The target was the probable chemoreceptor glutamine deamidase CheD from an unclassified planctomycete, a protein of the bacterial chemotaxis system. The binder was a minibinder of 64 residues.

Target sequence: MEEKDVPIGQWVAAEGPVTLAAQGVGSCLVLTLYDRKRRSGALAHAMLPTANGASKETENNSRYVDRAVREMLQRMLDQGSQRGDLQAKIAGGANMFDAPGRDIGKENVSSAKEALRRENVSLVAECVGGANGRSIEFCVTSGVMTIKTKL

Starting design: MSEFSRNRLLIEARLGDDGKQKVSLFFLGNGSPEFYYRLVKRRARAIPEEVAEAALEILKRRMQ

Structure prediction before any mutation:
């Protein structure tokens, strides 16, 4: 099985027998979309909850959860997917800081859920929060997300 | 020394398309991973407290 790393701030869509991977996921959010009929999918490795108005100038928008969800969804729709066939999964969003005023991980999770709800895409599973980093693998043809947490 | 070779616990969760989560707990020593616990939940949202408690108990035993 081919494996392809998805760096922080990026997303990848794929078809065929490939595993998409995200390493070192702390407060970042990993979101996958899977089309069970087409056996295709995408993985986003996003780091911040929302782009707000100031960040719309031609920058790589995939670092923002809300933008990554919209971009991934549009790509899959353009490839022939239907919203009703898509299943989303999320993982990550840990709070690993000792003295945080702001819980970026929790904000990332909330942004993902809100974006999925607005786009009417089903969130079927999650493994979020906590204090530990994760490594995530997503099998594009099966839709299975495997999450590894080392203590 | 790698983090996989020394007294580490691995919590592995497989999230399928049926909404079920299979959570497995392994002890990572110098040999093959030892399987300790599997929980299947219908609507898992995070690692269950039961798995966290089991992991802590195993760590305590192995550290002695």
């Amino acid at each position: 099985m081919e494996e392809k790393d998805v760096p922080i701030g990026q997303w990848v869509a794929a078809e065929g027998p490939v595993t998409l991977a995200a390493q070192g996921v702390g407060s970042c959010l990993v979101l996958t979309l899977y089309d069970r009929k087409r056996r295709s999918g995408a993985l986003a490795h996003a780091m911040l909850p929302t782009a707000n108005g100031a960040s719309k100038e031609t920058e790589n928008n995939s670092r923002y959860v809300d933008r990554a969800v919209r971009e991934m969804l549009q790509r899959m729709l353009d490839q022939g997917s239907q919203r009703g066939d898509l299943q989303a999964k999320i993982a990550g969003g840990a709070n690993m800081f000792d003295a945080p005023g702001r819980d970026i991980g929790k904000e990332n999770v909330s942004s993902a859920k809100e974006a999925l709800r607005r786009e009417n895409v089903s969130l079927v599973a999650e493994c979020v929060g906590g204090a530990n980093g994760r490594s995530i693998e997503f099998c594009v043809t099966s839709g299975v997300m495997t999450i590894k947490t080392k203590l | 020394m790698s983090e996989f070779s020394r007294n580490r616990l691995l919590i592995e969760a497989r999230l399928g398309d049926d909404g079920k989560q299979k959570v497995s707990l392994f002890f990572l020593g110098n040999g093959s991973p030892e399987f300790y616990y599997r929980l299947v939940k219908r609507r898992a949202r995070a690692i269950p407290e039961e798995v966290a408690e089991a992991a802590l108990e195993i760590l305590k035993r192995r550290m002695q």

The starting design sat with its first strand antiparallel to a target strand running from M145 to L151. Binder residues L9, I11, A13 and L15 formed backbone hydrogen bonds with the target's L151, T149, I147 and M145 in turn. The side chain of L15 rested among the target's A125, E126, M145 and I147, while the backbones of L15 and G16 both bonded to K89. At the start of the binder's first helix, R45 formed a salt bridge with the target's E126, though the like-charged K113 was close by. No binder here was ever made or tested: the structures are computed, and every effect on binding is a prediction.

Trial 1 introduced the mutation G16→D. It was predicted to be damaging, so the working design stayed as it was. G16 lies at the end of the binder's first strand, where its backbone bonded to the target's K89. With aspartate there, the model gave no trustworthy placement, so no new contacts could be read. Aspartate's charge is opposite to that of K89, so charge alone does not explain the loss; the added side chain may simply have been unwelcome where glycine had none.

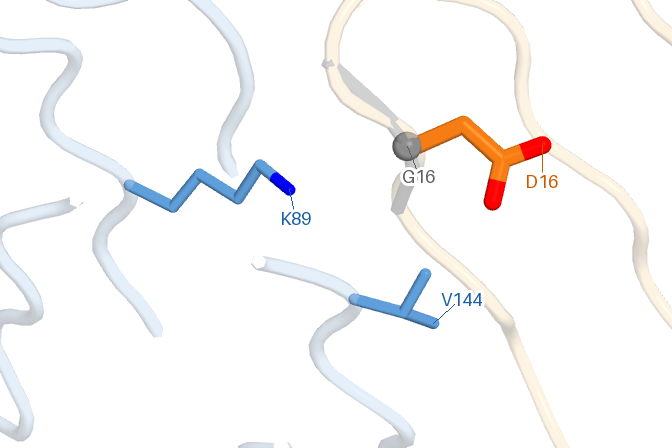
Close-up of G16→D, with the old side chain in gray, the new one in orange and the target's K89 and V144 in blue. Throughout, dashed lines are the polar contacts of just the one model drawn; the text goes by what most predictions agree on, which may be fewer bonds.

Trial 2 combined R14→L, G19→W and I47→V. The set was inferior by the score and was not kept. In the working design, R14 on the first strand lay against the target's T146, G19 on the second strand only brushed V124, and I47, in a loop, had no lasting contact. The variant's pose was too uncertain to interpret. Tryptophan for glycine was the largest change in size, but nothing separated its effect from the other two.

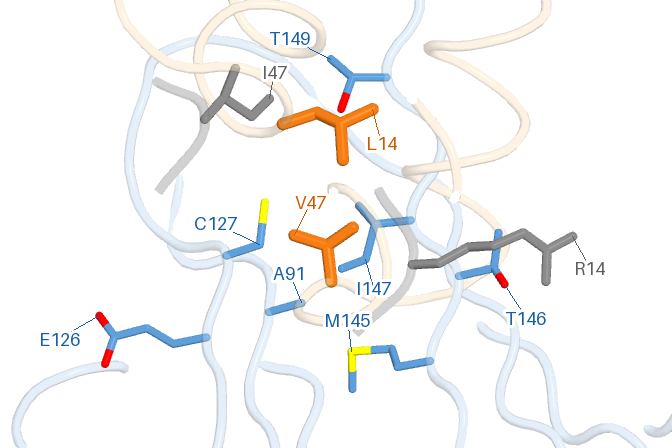
Close-up of R14→L and I47→V, with the variant laid onto the earlier design's pose, near the target's T146, I147 and T149.

Trial 3 made one mutation, I11→Q, in the middle of the first strand. Predicted binding was far stronger, and Q11 entered the working design. The backbone pairing with the target's T149 survived, but the side chain's contact with L151 did not. Instead, the binder's R43, A46 and I47 now rested on L151, while L10 lost K148 and A13 lost its side-chain contact with I147. Since glutamine's own side chain gained no listed contact, the benefit probably came with the resettling of the helix end rather than from a new bond at position 11.

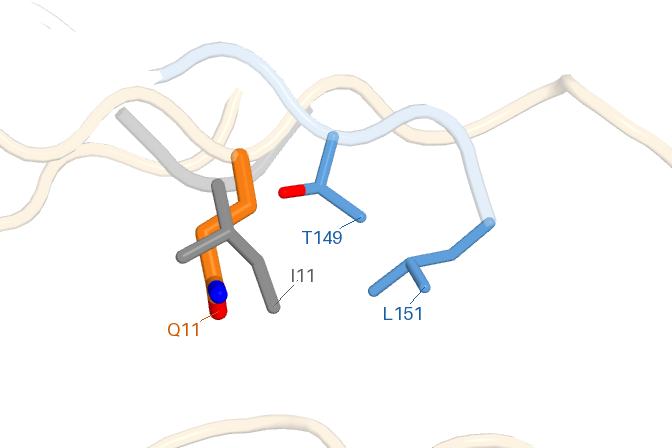
Close-up of I11→Q beside the target's T149 and L151.

Trial 4 tested D17→A, in the loop after the first strand. It was tolerated, scoring about level with the working design, which was left unchanged. D17 had only grazed the target's Q87, K89 and V124; A17 made a backbone hydrogen bond to Q87. Nearby, the binder's R8 gave up backbone pairing with L151, as did N7, but the R8 side chain now bonded to the backbone of K150. These gains and losses may roughly have cancelled.

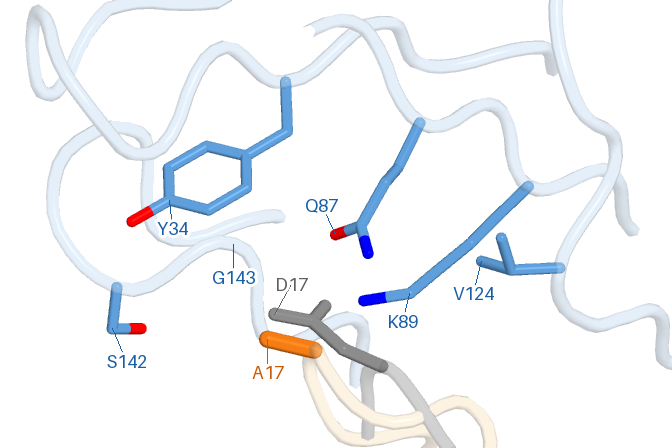
Close-up of D17→A near the target's Q87, K89 and V124.

Trial 5 brought together L9→D, L15→M and A46→S. The combination was predicted to be severely damaging and was dropped. L9 had met the target's L151 through both backbone and side chain, L15 had filled the greasy patch around A125, M145 and I147, and A46 had also touched L151. The variant had no reliable pose. A charged aspartate suits a leucine neighbor poorly, which makes L9→D a plausible contributor, but the three mutations were never separated.

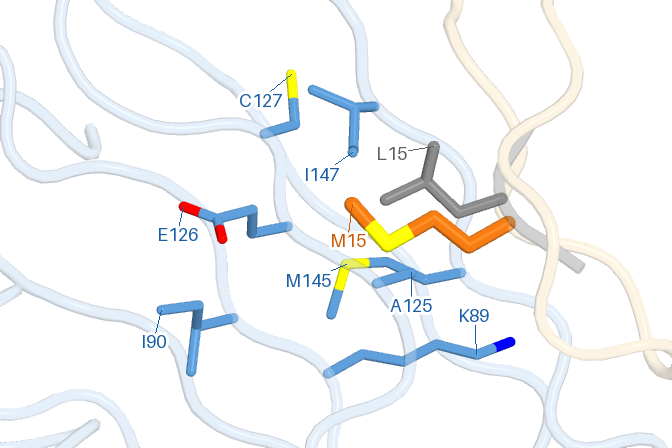
Close-up of L15→M among the target's K89, A125, E126, M145 and I147.

Trial 6 joined R8→P, E12→T and D17→E. By the score it was far inferior, and the working design stood. Before the change, R8 paired through its backbone with the target's L151, E12 lay along T146 and K148, and D17 grazed K89 and its neighbors. The variant could not be placed with confidence. Proline has less capacity for backbone hydrogen bonding, so R8→P was a suspect, though not a proven cause.

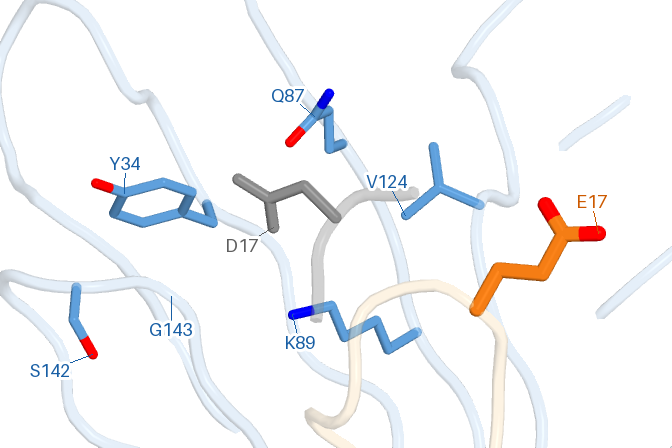
Close-up of D17→E, with the variant laid onto the earlier design's pose, near the target's Q87, K89 and V124.

Trial 7 applied Q11→I, E12→T and D17→A. Predicted binding was stronger, and all three were carried forward. I11 kept the backbone bond with the target's T149 and regained contact with L151, a natural match between two greasy side chains. T12 touched I147 and K148 only lightly, less than E12 had touched T146 and K148, and A17 also made slight contact. The side chain of R8 now reached K150 and L151, bonding to the backbone of L151, while N7 lost its contacts there. The credit belongs to the set.

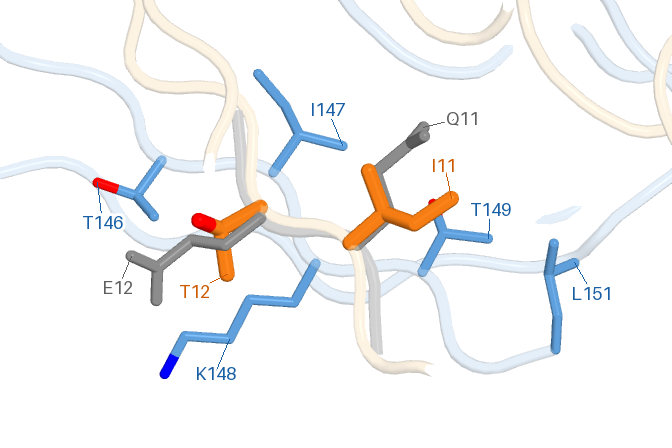
Close-up of Q11→I and E12→T near the target's T146, I147, K148, T149 and L151.

Trial 8 changed R6→K, D18→S and R45→G. The result was about even with the working design, so none was adopted. Neither R6 nor D18 had a steady target contact before or after. R45 had by then formed a salt bridge with the target's D98; G45 lost it but paired through its backbone with A131. A46 also gained contact with N132, and I47 with T149, which may have made up for the missing charge pair.

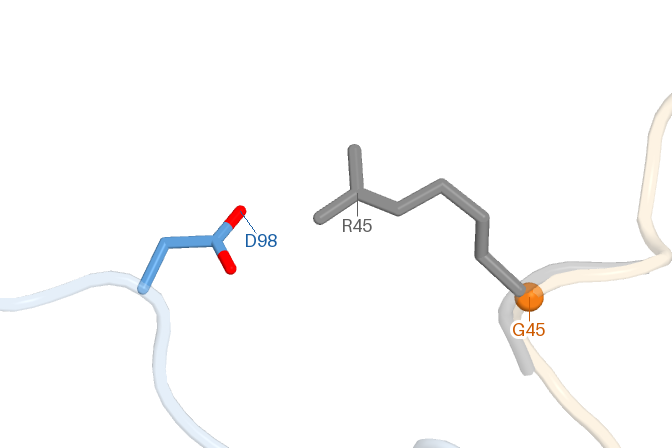
Close-up of R45→G beside the target's D98.

Trial 9 carried the single mutation A46→T, near the start of the first helix. It was predicted to be advantageous, and T46 joined the working design. The backbone pairing with the target's A131 and N132 was retained. Threonine added contact with A131 and a side-chain hydrogen bond to N132, a sensible partnership between two polar side chains and the likely source of the gain.

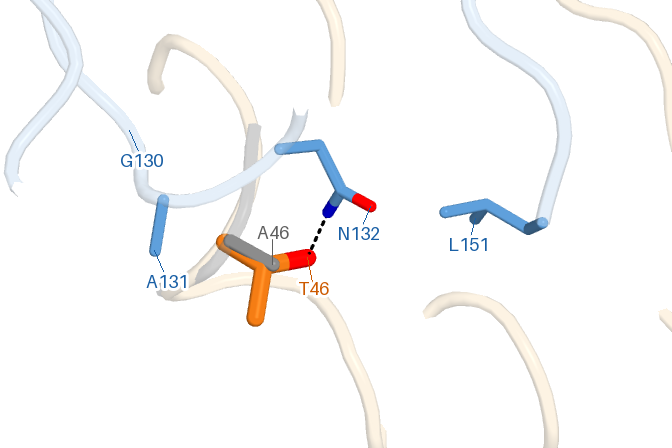
Close-up of A46→T near the target's G130, A131, N132 and L151.

Trial 10 replaced one greasy residue with another, L39→I, on the first helix. The variant was predicted to bind far more weakly, and L39 was retained. Leucine had rested firmly on the target's L151; isoleucine made only slight contact. The two are similarly greasy, so the difference in side-chain shape was probably what mattered.

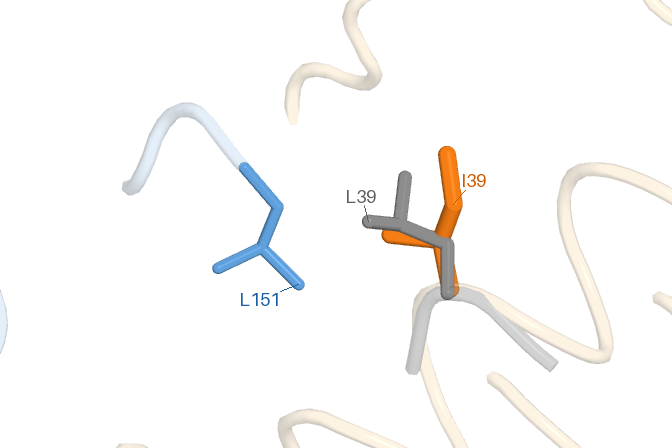
Close-up of L39→I beside the target's L151.

Trial 11 combined G31→R, R45→S and K60→E. It was inferior by the score, and the working design was kept. G31 and K60 had no steady target contact in either version, and position 45 touched only the target's G130, lightly, before and after. The one listed loss was elsewhere: the R8 side chain's hydrogen bond to the backbone of L151. That is thin evidence, and the contacts do not settle which mutation did the harm.

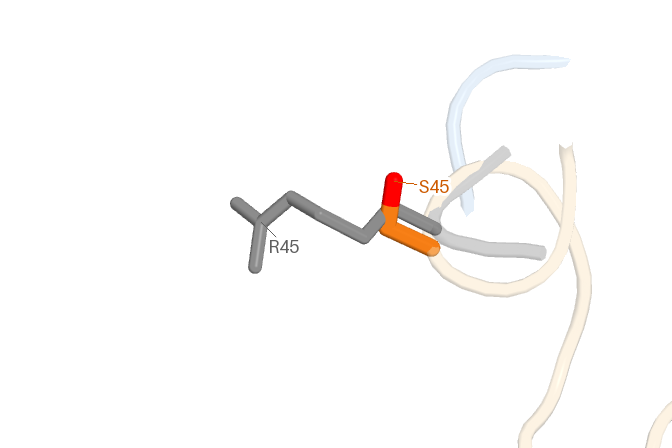
Close-up of R45→S, where no target residue is close enough to be drawn.

Trial 12 put the large aromatic residue tryptophan in a central position, L15→W. This was predicted to be severely damaging, and L15 stayed. The backbone bonds to the target's K89 and M145 both persisted, so the strand pairing there was not what failed. The side chain lost E126 and M145, gained C127, and kept K89, A125 and I147. Tryptophan was probably too bulky for a site that leucine filled well.

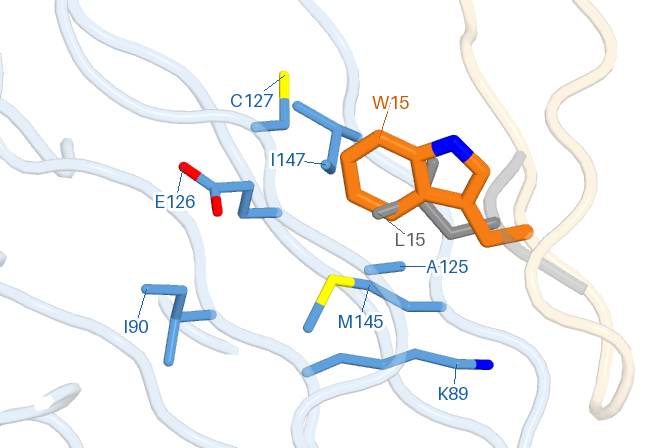
Close-up of L15→W among the target's K89, A125, E126, C127, M145 and I147.

Trial 13 made the mutations R8→P, T12→E and K41→R. They were tolerated together, with no clear change by the score, and were not carried forward. P8 kept contact with the target's K150 but lost L151 and the arginine side chain's hydrogen bonds to the backbone of both residues. E12 lay against T146 and K148, where its negative charge suits the lysine and may have offset part of that loss. Position 41 had no steady contact either way.

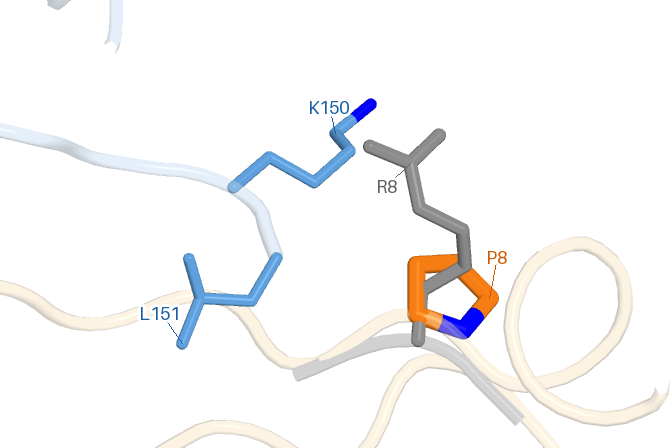
Close-up of R8→P near the target's K150 and L151.

Trial 14 introduced L10→E, I11→V and T46→A. The set was superior by the score, and all three entered the working design. E10 lay along the target's K148 and K150, an apt place for a negative charge. V11 preserved both the backbone bond with T149 and the contact with L151. A46 lost threonine's side-chain bond to N132 but kept its backbone pairing with A131 and N132. The binder's R45 also gained backbone pairing with A131. The favorable charges at position 10 are a likely reason for the gain, though no mutation was tested alone.

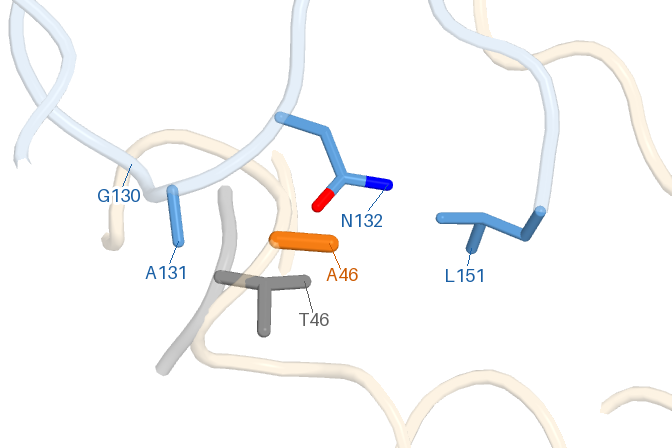
Close-up of T46→A near the target's G130, A131, N132 and L151.

Trial 15 grouped R6→K, G16→D and R45→S. Predicted binding was far weaker, and the set was rejected. G16 had still been bonding through its backbone to the target's K89, and R45 had been paired with A131; R6 had no steady contact. The new pose was unreliable. Aspartate at position 16 had already fared badly alone, so it probably contributed here.

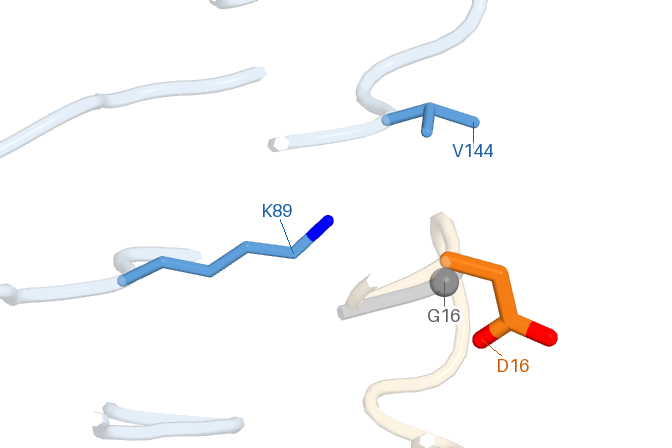
Close-up of G16→D near the target's K89 and V144.

Trial 16 tried R38→E, A44→S and R45→S. It was predicted to be severely damaging, leaving the working design unchanged. Only R45 had a steady target contact beforehand, its backbone pairing with A131. The variant gave no dependable pose, and the earlier contacts do not explain so large a loss.

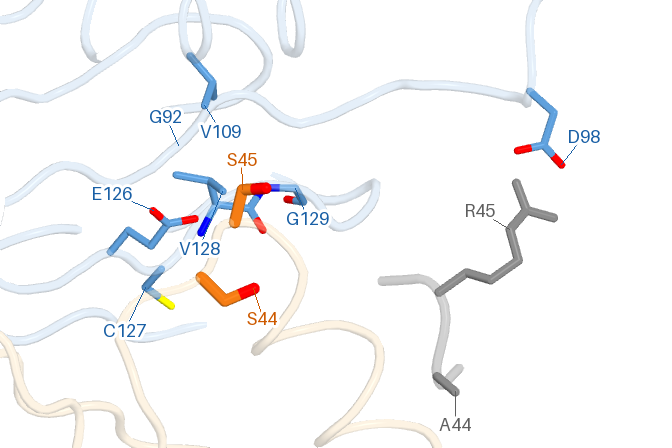
Close-up of R45→S and A44→S, with the variant laid onto the earlier design's pose, near the target's D98, E126 and C127.

The best design overall was therefore the working design from trial 14. It differed from the start by L10→E, I11→V, E12→T and D17→A, with position 46 back at alanine, and its predicted binding was far stronger than the starting design's.

Final design: MSEFSRNRLEVTARLGADGKQKVSLFFLGNGSPEFYYRLVKRRARAIPEEVAEAALEILKRRMQ

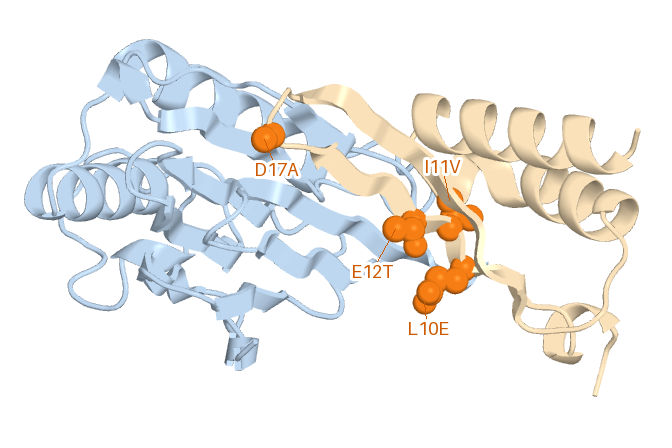
The whole final complex, with the target in pale blue, the binder in pale orange and the side chains that differ from the start shown as orange spheres.

For this target, the predictions favored a binder strand paired with M145 to L151, with alternate residues from L9 to L15 bonding through their backbones. Position 15 wanted leucine: tryptophan alone was far worse, and methionine failed in a mixed set. Position 39 also wanted leucine, to rest on L151. Position 16 was best left as glycine. Position 11 accepted isoleucine or valine against L151, and glutamine also helped in an earlier setting, so its preference depended on context. Glutamate at position 10 suited K148 and K150, though its benefit was seen only in company. At position 46, threonine helped when tested alone, yet alanine served in the final set. Position 45 remained unresolved: glycine was tolerated in one set, while every set containing serine lost. The clearest things to avoid were bulk at position 15, a reshaped side chain at 39 and aspartate at 16.